# Redesigning a minibinder for a phage head-tail connector protein

The target is the phage gp6-like head-tail connector protein from Vibrio.

Target sequence: MLDLVKVKNQCSIDDDITEHDQQLTLYLSAAKRAVENYLNRPVYWTQEEVPQDPELVPENAFVAREDTELAVLLLIGHWFAHREAVTENSVKTLPLGVSFLLDFDRDINL

Starting minibinder sequence: HSPRERRRELRRELLELVAELRKRMVELVRAIEANPAIGEEEARRIIEEFKRGMYAAVRAGQARIEAVN

The two are predicted to dock like this:
């Protein structure tokens, strides 16, 4: 499960340092949106987010896994290390490791 | 075993292969990230080589399922 503890670990920030919490929370939200846009599928980030009524679940819905979460963490780490603003171009130019992890779920649906 | 049972068995095997490949993908990305001696161009080459092998293995598994009958 993605949380601020994992994000801080990815960025090499100790848990008790809260100086960047607002920025990292924004990055986490933006990274999730970037992954959703790249996959071009509705994404549930936890099993609890999936509606109990199956009629409310989109046919091509995707439930995030460990590799999806790693892609999000890599994005955040990349942005934090480079202090980049999130833009439309940032979404289109995903880092190599991120696209590698995500392309499998775009190309191979079982 | 019936064709339906054979296809179901092969699909189960393919899903297990995919799960193993996903674990290896994560391990590969983490290993590349952890090794500063691996530059971007070398990382791209390593990833592309793994990716080609991965897709070939998955497509071979899919073809085995389609060949049942």
């Amino acid at each position: 499960m993605l949380d601020l503890v994992k994000v801080k670990n990815q960025c090499s920030i100790d848990d008790d340092i809260t100086e960047h919490d607002q920025q990292l929370t924004l990055y986490l939200s933006a990274a999730k949106r970037a992954v959703e846009n790249y996959l071009n599928r509705p994404v549930y980030w936890t099993q609890e987010e999936v509606p109990q009524d199956p009629e409310l679940v989109p046919e091509n819905a995707f439930v995030a896994r460990e590799d999806t979460e790693l892609a999000v963490l890599l994005l955040i780490g990349h942005w934090f290390a480079h202090r980049e603003a999130v833009t439309e171009n940032s979404v289109k130019t995903l880092p190599l490791g991120v696209s590698f992890l995500l392309d499998f779920d775009r190309d191979i649906n079982l | 075993h019936s064709p339906r049972e054979r296809r179901r068995e092969l699909r189960r095997e393919l899903l297990e292969l995919v799960a193993e490949l996903r674990k290896r993908m994560v391990e590969l990305v983490r290993a590349i990230e952890a090794n500063p001696a691996i530059g971007e161009e070398e990382a791209r080459r390593i990833i592309e080589e793994f990716k080609r092998g991965m897709y070939a293995a998955v497509r071979a598994g899919q073809a085995r399922i389609e060949a049942v009958n």

Every structure and every effect on binding described here comes from computational prediction, and none has been measured.

## 1. Leucine 14 to serine

The starting sequence is the first template, the design on which replacements are made until another surpasses it. Its Leu14, on the first helix, only grazes target Leu110. With serine in its place, predicted affinity falls.

The model cannot place the variant reliably, so there are no new contacts to inspect. Serine is small, polar and less favorable in a helix than leucine, so the cost may lie in the binder's own structure.

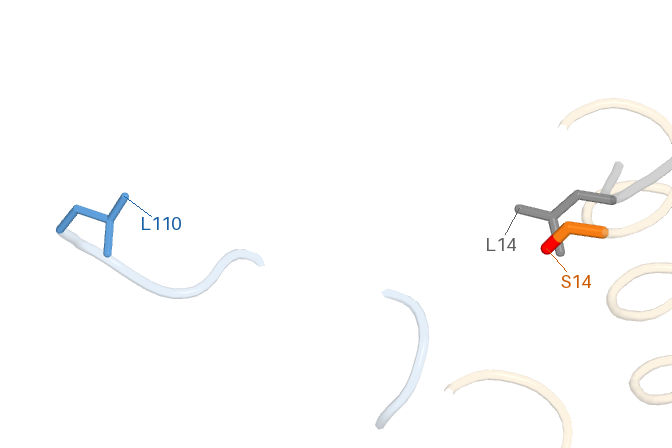
Binder leucine 14 to serine, with the old side chain in gray, the new one in orange and target Leu110 in blue. Dashes in these pictures mark polar contacts in a single prediction; only those that persist from model to model count as bonds in the text.

## 2. Arginine 59 to leucine

Arg59, on the binder's second helix, makes marginal contact with target Ile108. Replacing it with leucine is predicted to weaken binding.

No dependable arrangement of the two chains emerges. Leucine beside isoleucine looks like a natural hydrophobic pairing, but a charged side chain may be more suitable at this edge of the interface.

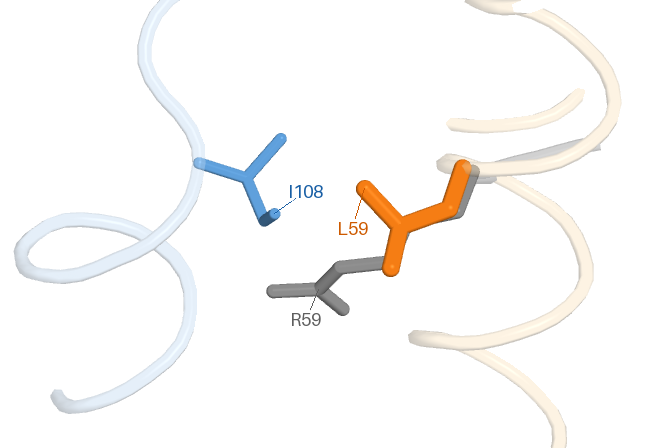
Binder arginine 59 to leucine, overlaid on the template's pose and shown with target Ile108.

## 3. Glutamine 62 to leucine

Farther along the second helix, binder Gln62 lies just within reach of target Leu110. Computed binding goes down when it becomes leucine.

The binding geometry is uncertain. One possibility is that the target's C-terminal loop is better served by an amide, which can form hydrogen bonds, than by extra hydrophobic surface.

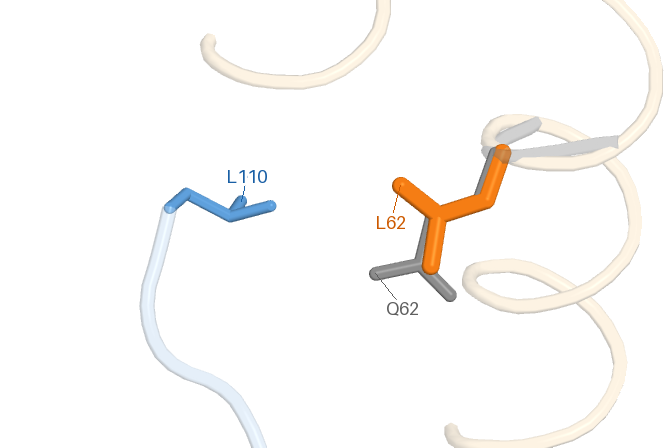
Target Leu110 and the replacement of binder glutamine 62 by leucine, with the variant superimposed on the template.

## 4. Lysine 51 to glycine

Lys51, midway along the binder's second helix, rests against target Phe100. The glycine design underperforms in silico.

Its position on the target is unresolved. Glycine removes the hydrocarbon stem that lysine can lay against an aromatic ring, and it also loosens helices; either could contribute.

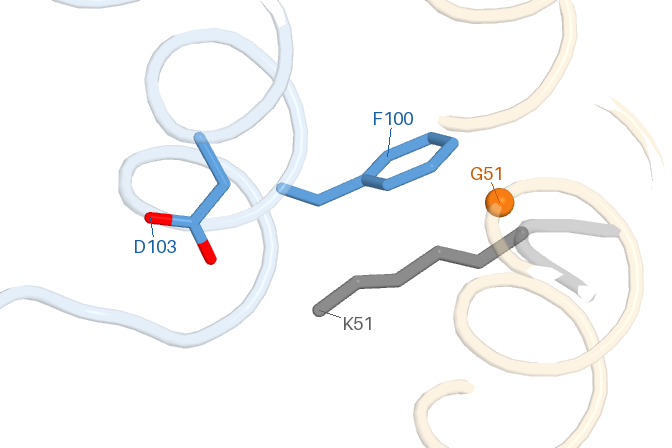
Binder lysine 51 to glycine, placed in the template's pose with target Phe100 and Asp103.

## 5. Arginine 11 to histidine

Early in the first helix, binder Arg11 brushes target Leu110. With histidine here, the design is less likely to bind, by the model.

The prediction offers no trustworthy complex, and so faint an original contact does not explain the result.

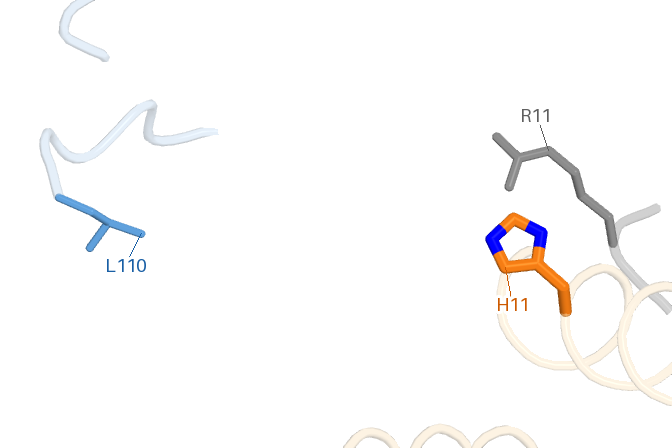
A close view of binder arginine 11 to histidine, with target Leu110.

## 6. Arginine 59 to methionine

This design gives binder position 59, where arginine skims target Ile108, a flexible and unbranched methionine. Predicted affinity drops below the template's.

The binder finds no settled position. Methionine keeps much of arginine's reach without its charge, which suggests that length alone is insufficient.

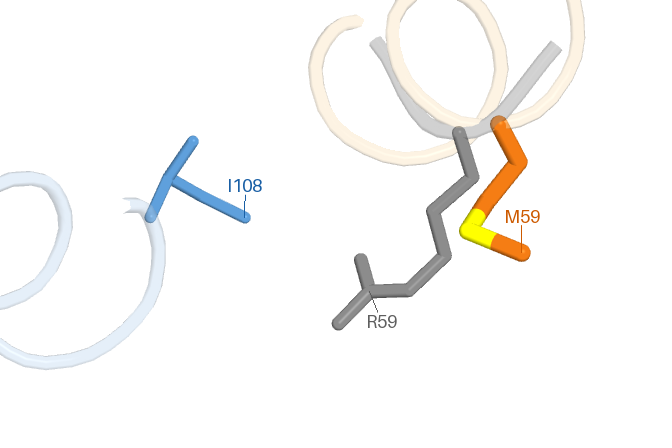
Binder arginine 59 to methionine, superimposed on the template and drawn with target Ile108.

## 7. Methionine 25 to leucine

Met25, on the binder's first helix, nestles against target Phe100, Leu101 and Phe104. Exchanging it for leucine lowers computed binding.

The new contacts cannot be read with confidence. Both residues are hydrophobic, but leucine is shorter and branched, and may fit this cluster less well than pliable methionine.

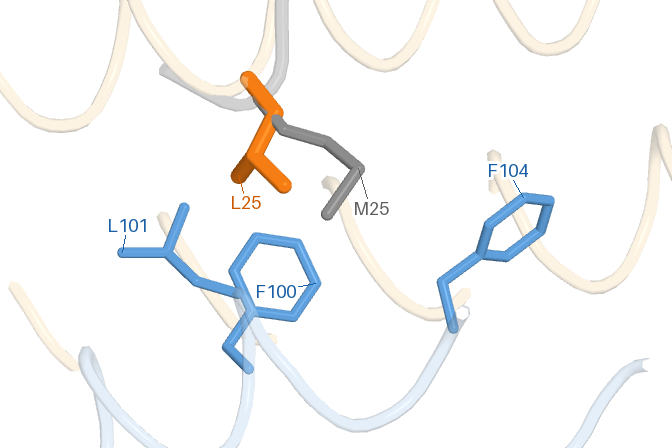
Binder methionine 25 to leucine, shown with target Phe100, Leu101 and Phe104.

## 8. Arginine 59 to glutamate

Here the charge is reversed at binder Arg59, on the fringe of target Ile108. The replacement is predicted to weaken binding.

Again there is no reliable complex. Leucine, methionine and glutamate all remove a positive charge, which may complement acidic target residues such as Asp107, although Arg59 shows no salt bridge in the template.

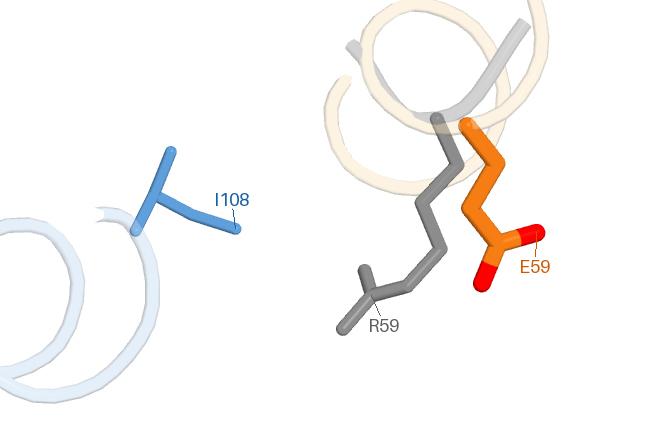
Binder arginine 59 to glutamate and target Ile108, with the variant set into the template's pose.

## 9. Arginine 44 to glutamine

Arg44, near the start of the binder's second helix, leans on target Leu96. With glutamine there, predicted affinity rises sharply, and this design becomes the template.

Gln44 still touches Leu96, and the differences appear farther away. Binder Tyr55 gains a hydrogen bond to the backbone of target Asp103, and binder Gln62 gains one to the backbone of target Asn109, while binder Leu15 leaves target Leu110. A shorter, neutral side chain may sit more comfortably beside hydrophobic Leu96 and let the whole helix settle against the target.

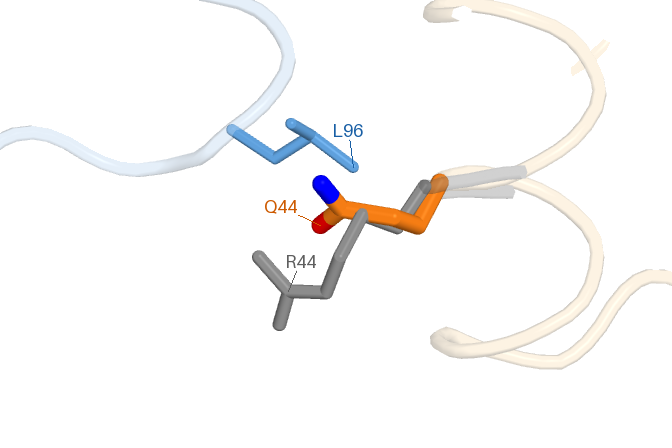
Binder arginine 44 to glutamine, drawn with target Leu96.

## 10. Phenylalanine 50 to histidine

In the template, which now carries Gln44, Phe50 of the second helix meets target Phe100. Histidine at this position sends computed binding far down.

His50 keeps no consistent contact with the target. Binder Met54 shifts from target Phe104 to Phe100, binder Leu21 picks up Phe104, and the hydrogen bond from binder Gln62 to target Asn109 disappears. The smaller, more polar ring probably serves this hydrophobic patch poorly, forcing its neighbors to rearrange.

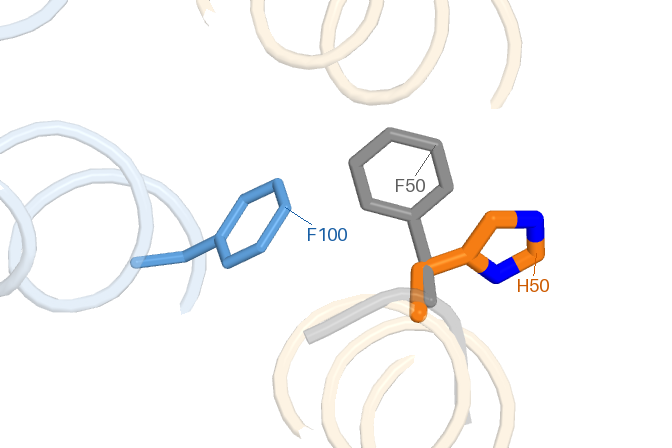
A close view of binder phenylalanine 50 to histidine, with target Phe100.

## 11. Tyrosine 55 to aspartate

Tyr55, on the binder's second helix, lies against target Phe104, Asp107 and Ile108. It also forms hydrogen bonds with Asp107 and with the target backbone at Asp103 and Phe104. An aspartate replacement is predicted to weaken binding greatly.

The model no longer docks the binder with any certainty. Aspartate lacks tyrosine's ring and reach, and its negative charge may be unwelcome near the two target aspartates.

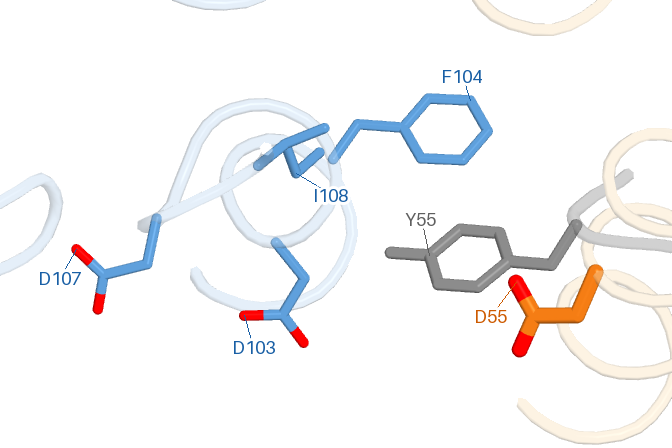
Binder tyrosine 55 to aspartate, shown with target Asp103, Phe104, Asp107 and Ile108.

## 12. Tyrosine 55 to alanine

Alanine trims binder Tyr55 to a methyl group, removing the ring and hydroxyl that engage the target between Asp103 and Ile108. Predicted affinity falls steeply.

No convincing complex results. Because alanine is neutral and favors helices, the likely cause is the loss of tyrosine's interactions, with no need to invoke charge repulsion.

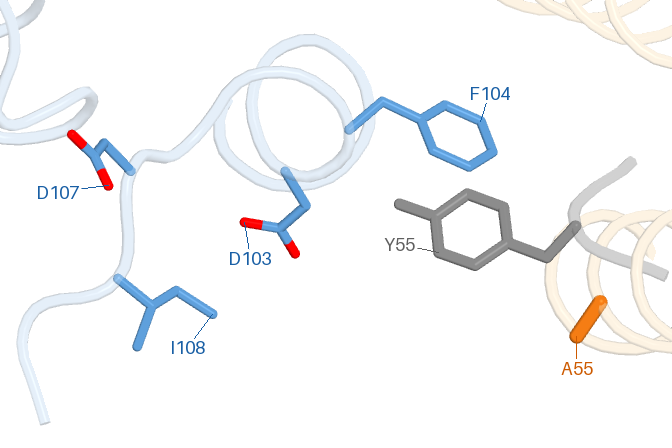
Target Asp103, Phe104, Asp107 and Ile108 in a close view of binder tyrosine 55 to alanine.

## 13. Glutamate 33 to leucine

Glu33, toward the end of the binder's first helix, forms a hydrogen bond with target Gln10. The leucine design underperforms in silico by a wide margin.

Leu33 reaches target Leu74, but its side chain cannot make hydrogen bonds. Binder Arg30 also loses its bond to Gln10, and binder Tyr55 parts from target Ile108. The new hydrophobic contact apparently fails to make up for these changes and the missing charge.

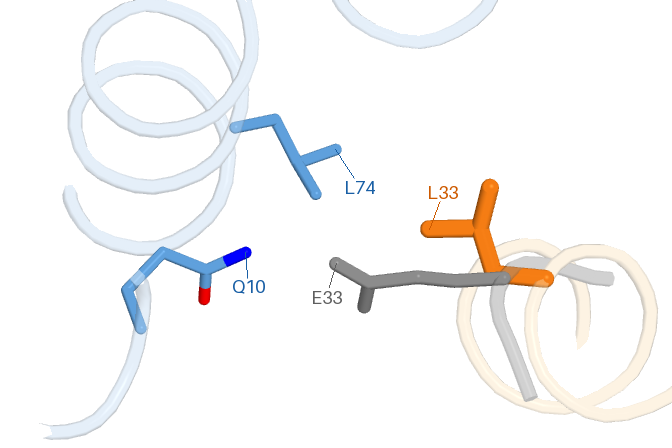
Binder glutamate 33 to leucine, drawn with target Gln10 and Leu74.

## 14. Phenylalanine 50 to leucine

Leucine keeps binder position 50 hydrophobic while removing the ring that meets target Phe100. By the model, this design is much less likely to bind.

Its placement is too uncertain to show contacts. Taken with the histidine design, it suggests that the position needs a large, mostly nonpolar ring.

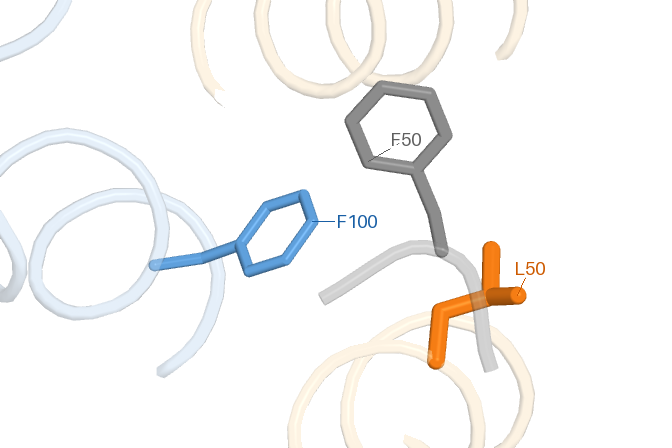
Binder phenylalanine 50 to leucine, shown with target Phe100.

## 15. Tyrosine 55 to lysine

This replacement puts a positive charge where binder Tyr55 contacts target Asp103, Phe104, Asp107 and Ile108. Computed binding drops heavily.

Lysine could in principle pair with either aspartate, but no credible complex supports that idea. With acidic, small and basic replacements all costly, tyrosine's combination of ring and hydroxyl appears to be what matters.

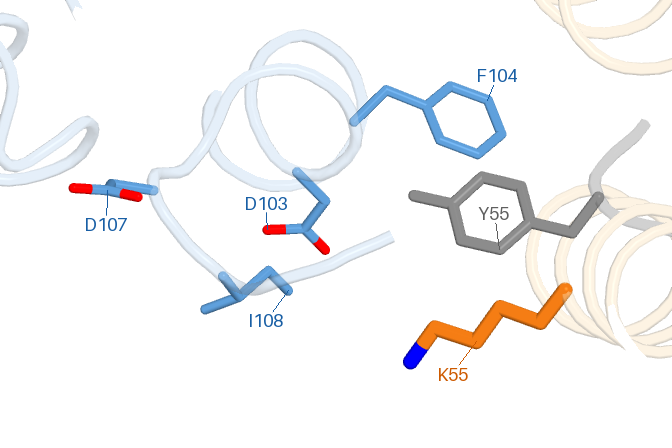
Binder tyrosine 55 to lysine, together with target Asp103, Phe104, Asp107 and Ile108.

## 16. Lysine 51 to phenylalanine

In the current template, binder Lys51 touches target Phe100 and forms a salt bridge with target Asp103. Phenylalanine brings a large fall in predicted affinity.

The bound arrangement is left undefined. Like glycine earlier, phenylalanine offers no charge to Asp103, and its rigid bulk may also crowd the neighboring rings.

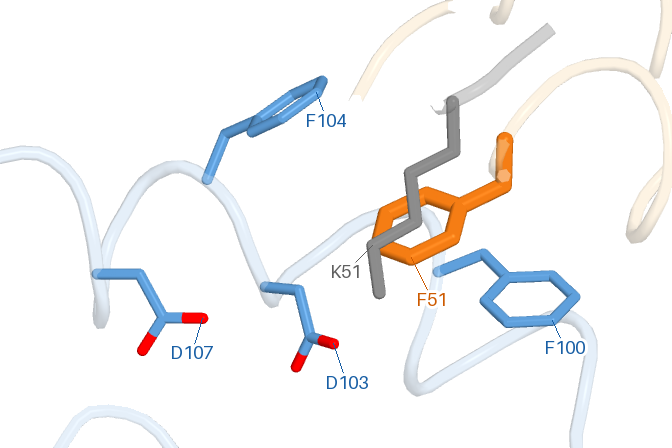
A close view of binder lysine 51 to phenylalanine, with target Phe100, Asp103, Phe104 and Asp107.

## 17. Isoleucine 47 to tyrosine

Ile47, on the binder's second helix, sits against target Leu96 and Phe100. Tyrosine here is predicted to strengthen binding, and the design becomes the template, carrying both Gln44 and Tyr47.

Tyr47 keeps both contacts and adds target Gly97. Glycine has no side chain, so it plausibly leaves room for a broad ring to lie close to the target helix. Elsewhere, binder Glu33 gains contact with target Leu74, binder Lys51 moves from target Phe100 to lie against Asp103, and binder Arg30 and Glu33 give up their hydrogen bonds to target Gln10. Those bonds therefore seem dispensable here, and may not by themselves explain design 13.

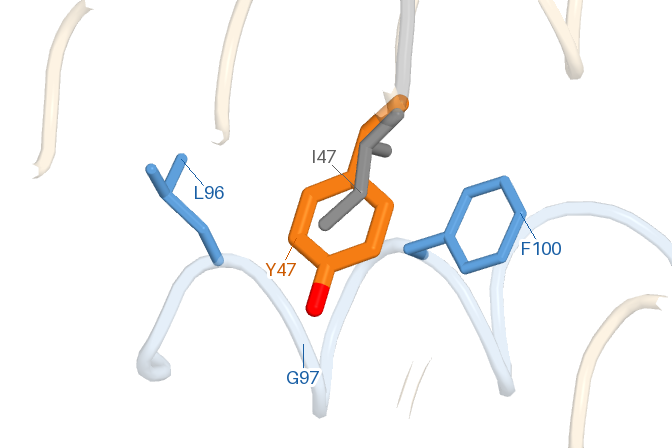
Binder isoleucine 47 to tyrosine, shown with target Leu96, Gly97 and Phe100.

## 18. Phenylalanine 50 to tyrosine

Tyrosine adds a hydroxyl to the ring of binder Phe50, which adjoins target Phe100. Computed binding is essentially unchanged, and the template keeps phenylalanine.

Tyr50 maintains the contact with Phe100. The six-membered aromatic ring seems to be the useful feature, with the hydroxyl tolerated but adding no clear benefit.

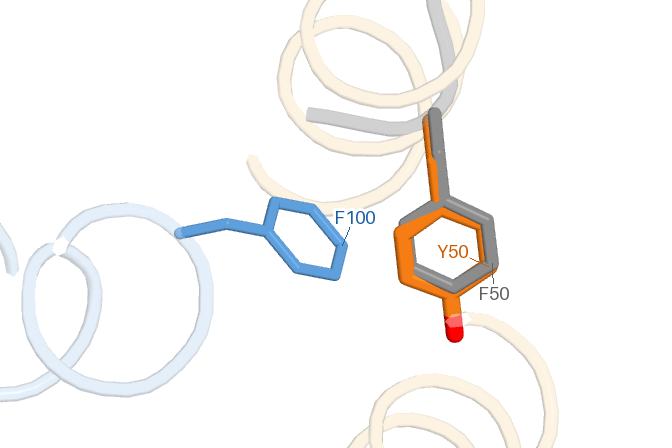
Binder phenylalanine 50 to tyrosine, drawn with target Phe100.

## The final design and what the target favors

The best design combines arginine 44 to glutamine with isoleucine 47 to tyrosine. Its predicted binding is far stronger than that of the starting sequence, and its interface is modelled with confidence.

Final sequence: HSPRERRRELRRELLELVAELRKRMVELVRAIEANPAIGEEEAQRIYEEFKRGMYAAVRAGQARIEAVN

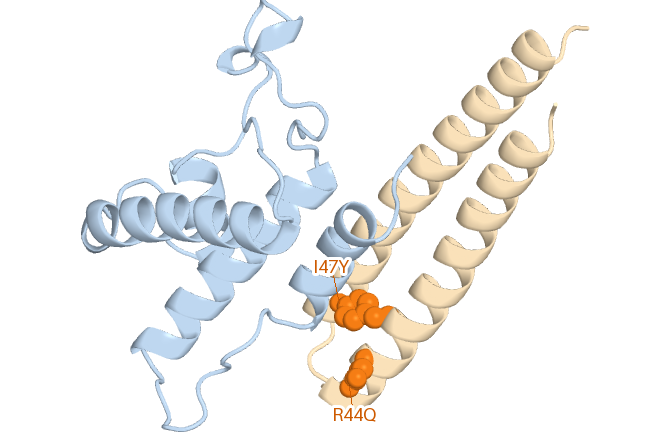
The whole final complex, with the target in pale blue, the binder in pale orange and the changed side chains, Gln44 and Tyr47, as orange spheres.

The predictions favor a binder that covers the target's hydrophobic helical surface around Phe100, Leu101 and Phe104. The binder's first helix contributes Val18, Met25, Leu28 and Val29, and its second adds Phe50, Met54 and Val58. Methionine is preferred to leucine at position 25, and position 50 takes phenylalanine or tyrosine. Binder Tyr47 extends the cover over target Gly97, while Tyr55 joins ring contacts to hydrogen bonds where the target helix ends. Glutamine is favored over arginine at position 44, perhaps indirectly, since it has no steady target contact in the final complex.

Polar residues border this core. Binder Arg22 forms salt bridges with target Asp67 and Asp105, though no replacement tests their value. Binder Lys51 pairs with target Asp103, Gln62 bonds to the backbone of target Asn109, and Arg59 rests on target Ile108.

The predictions argue against making binder positions 33, 51, 59 or 62 hydrophobic, reversing the charge at 59, shrinking or removing the ring at 50, and giving up Tyr55. They also disfavor glycine at 51, serine at 14 and histidine at 11; the last two suggest that even a residue with little target contact is not necessarily free to change.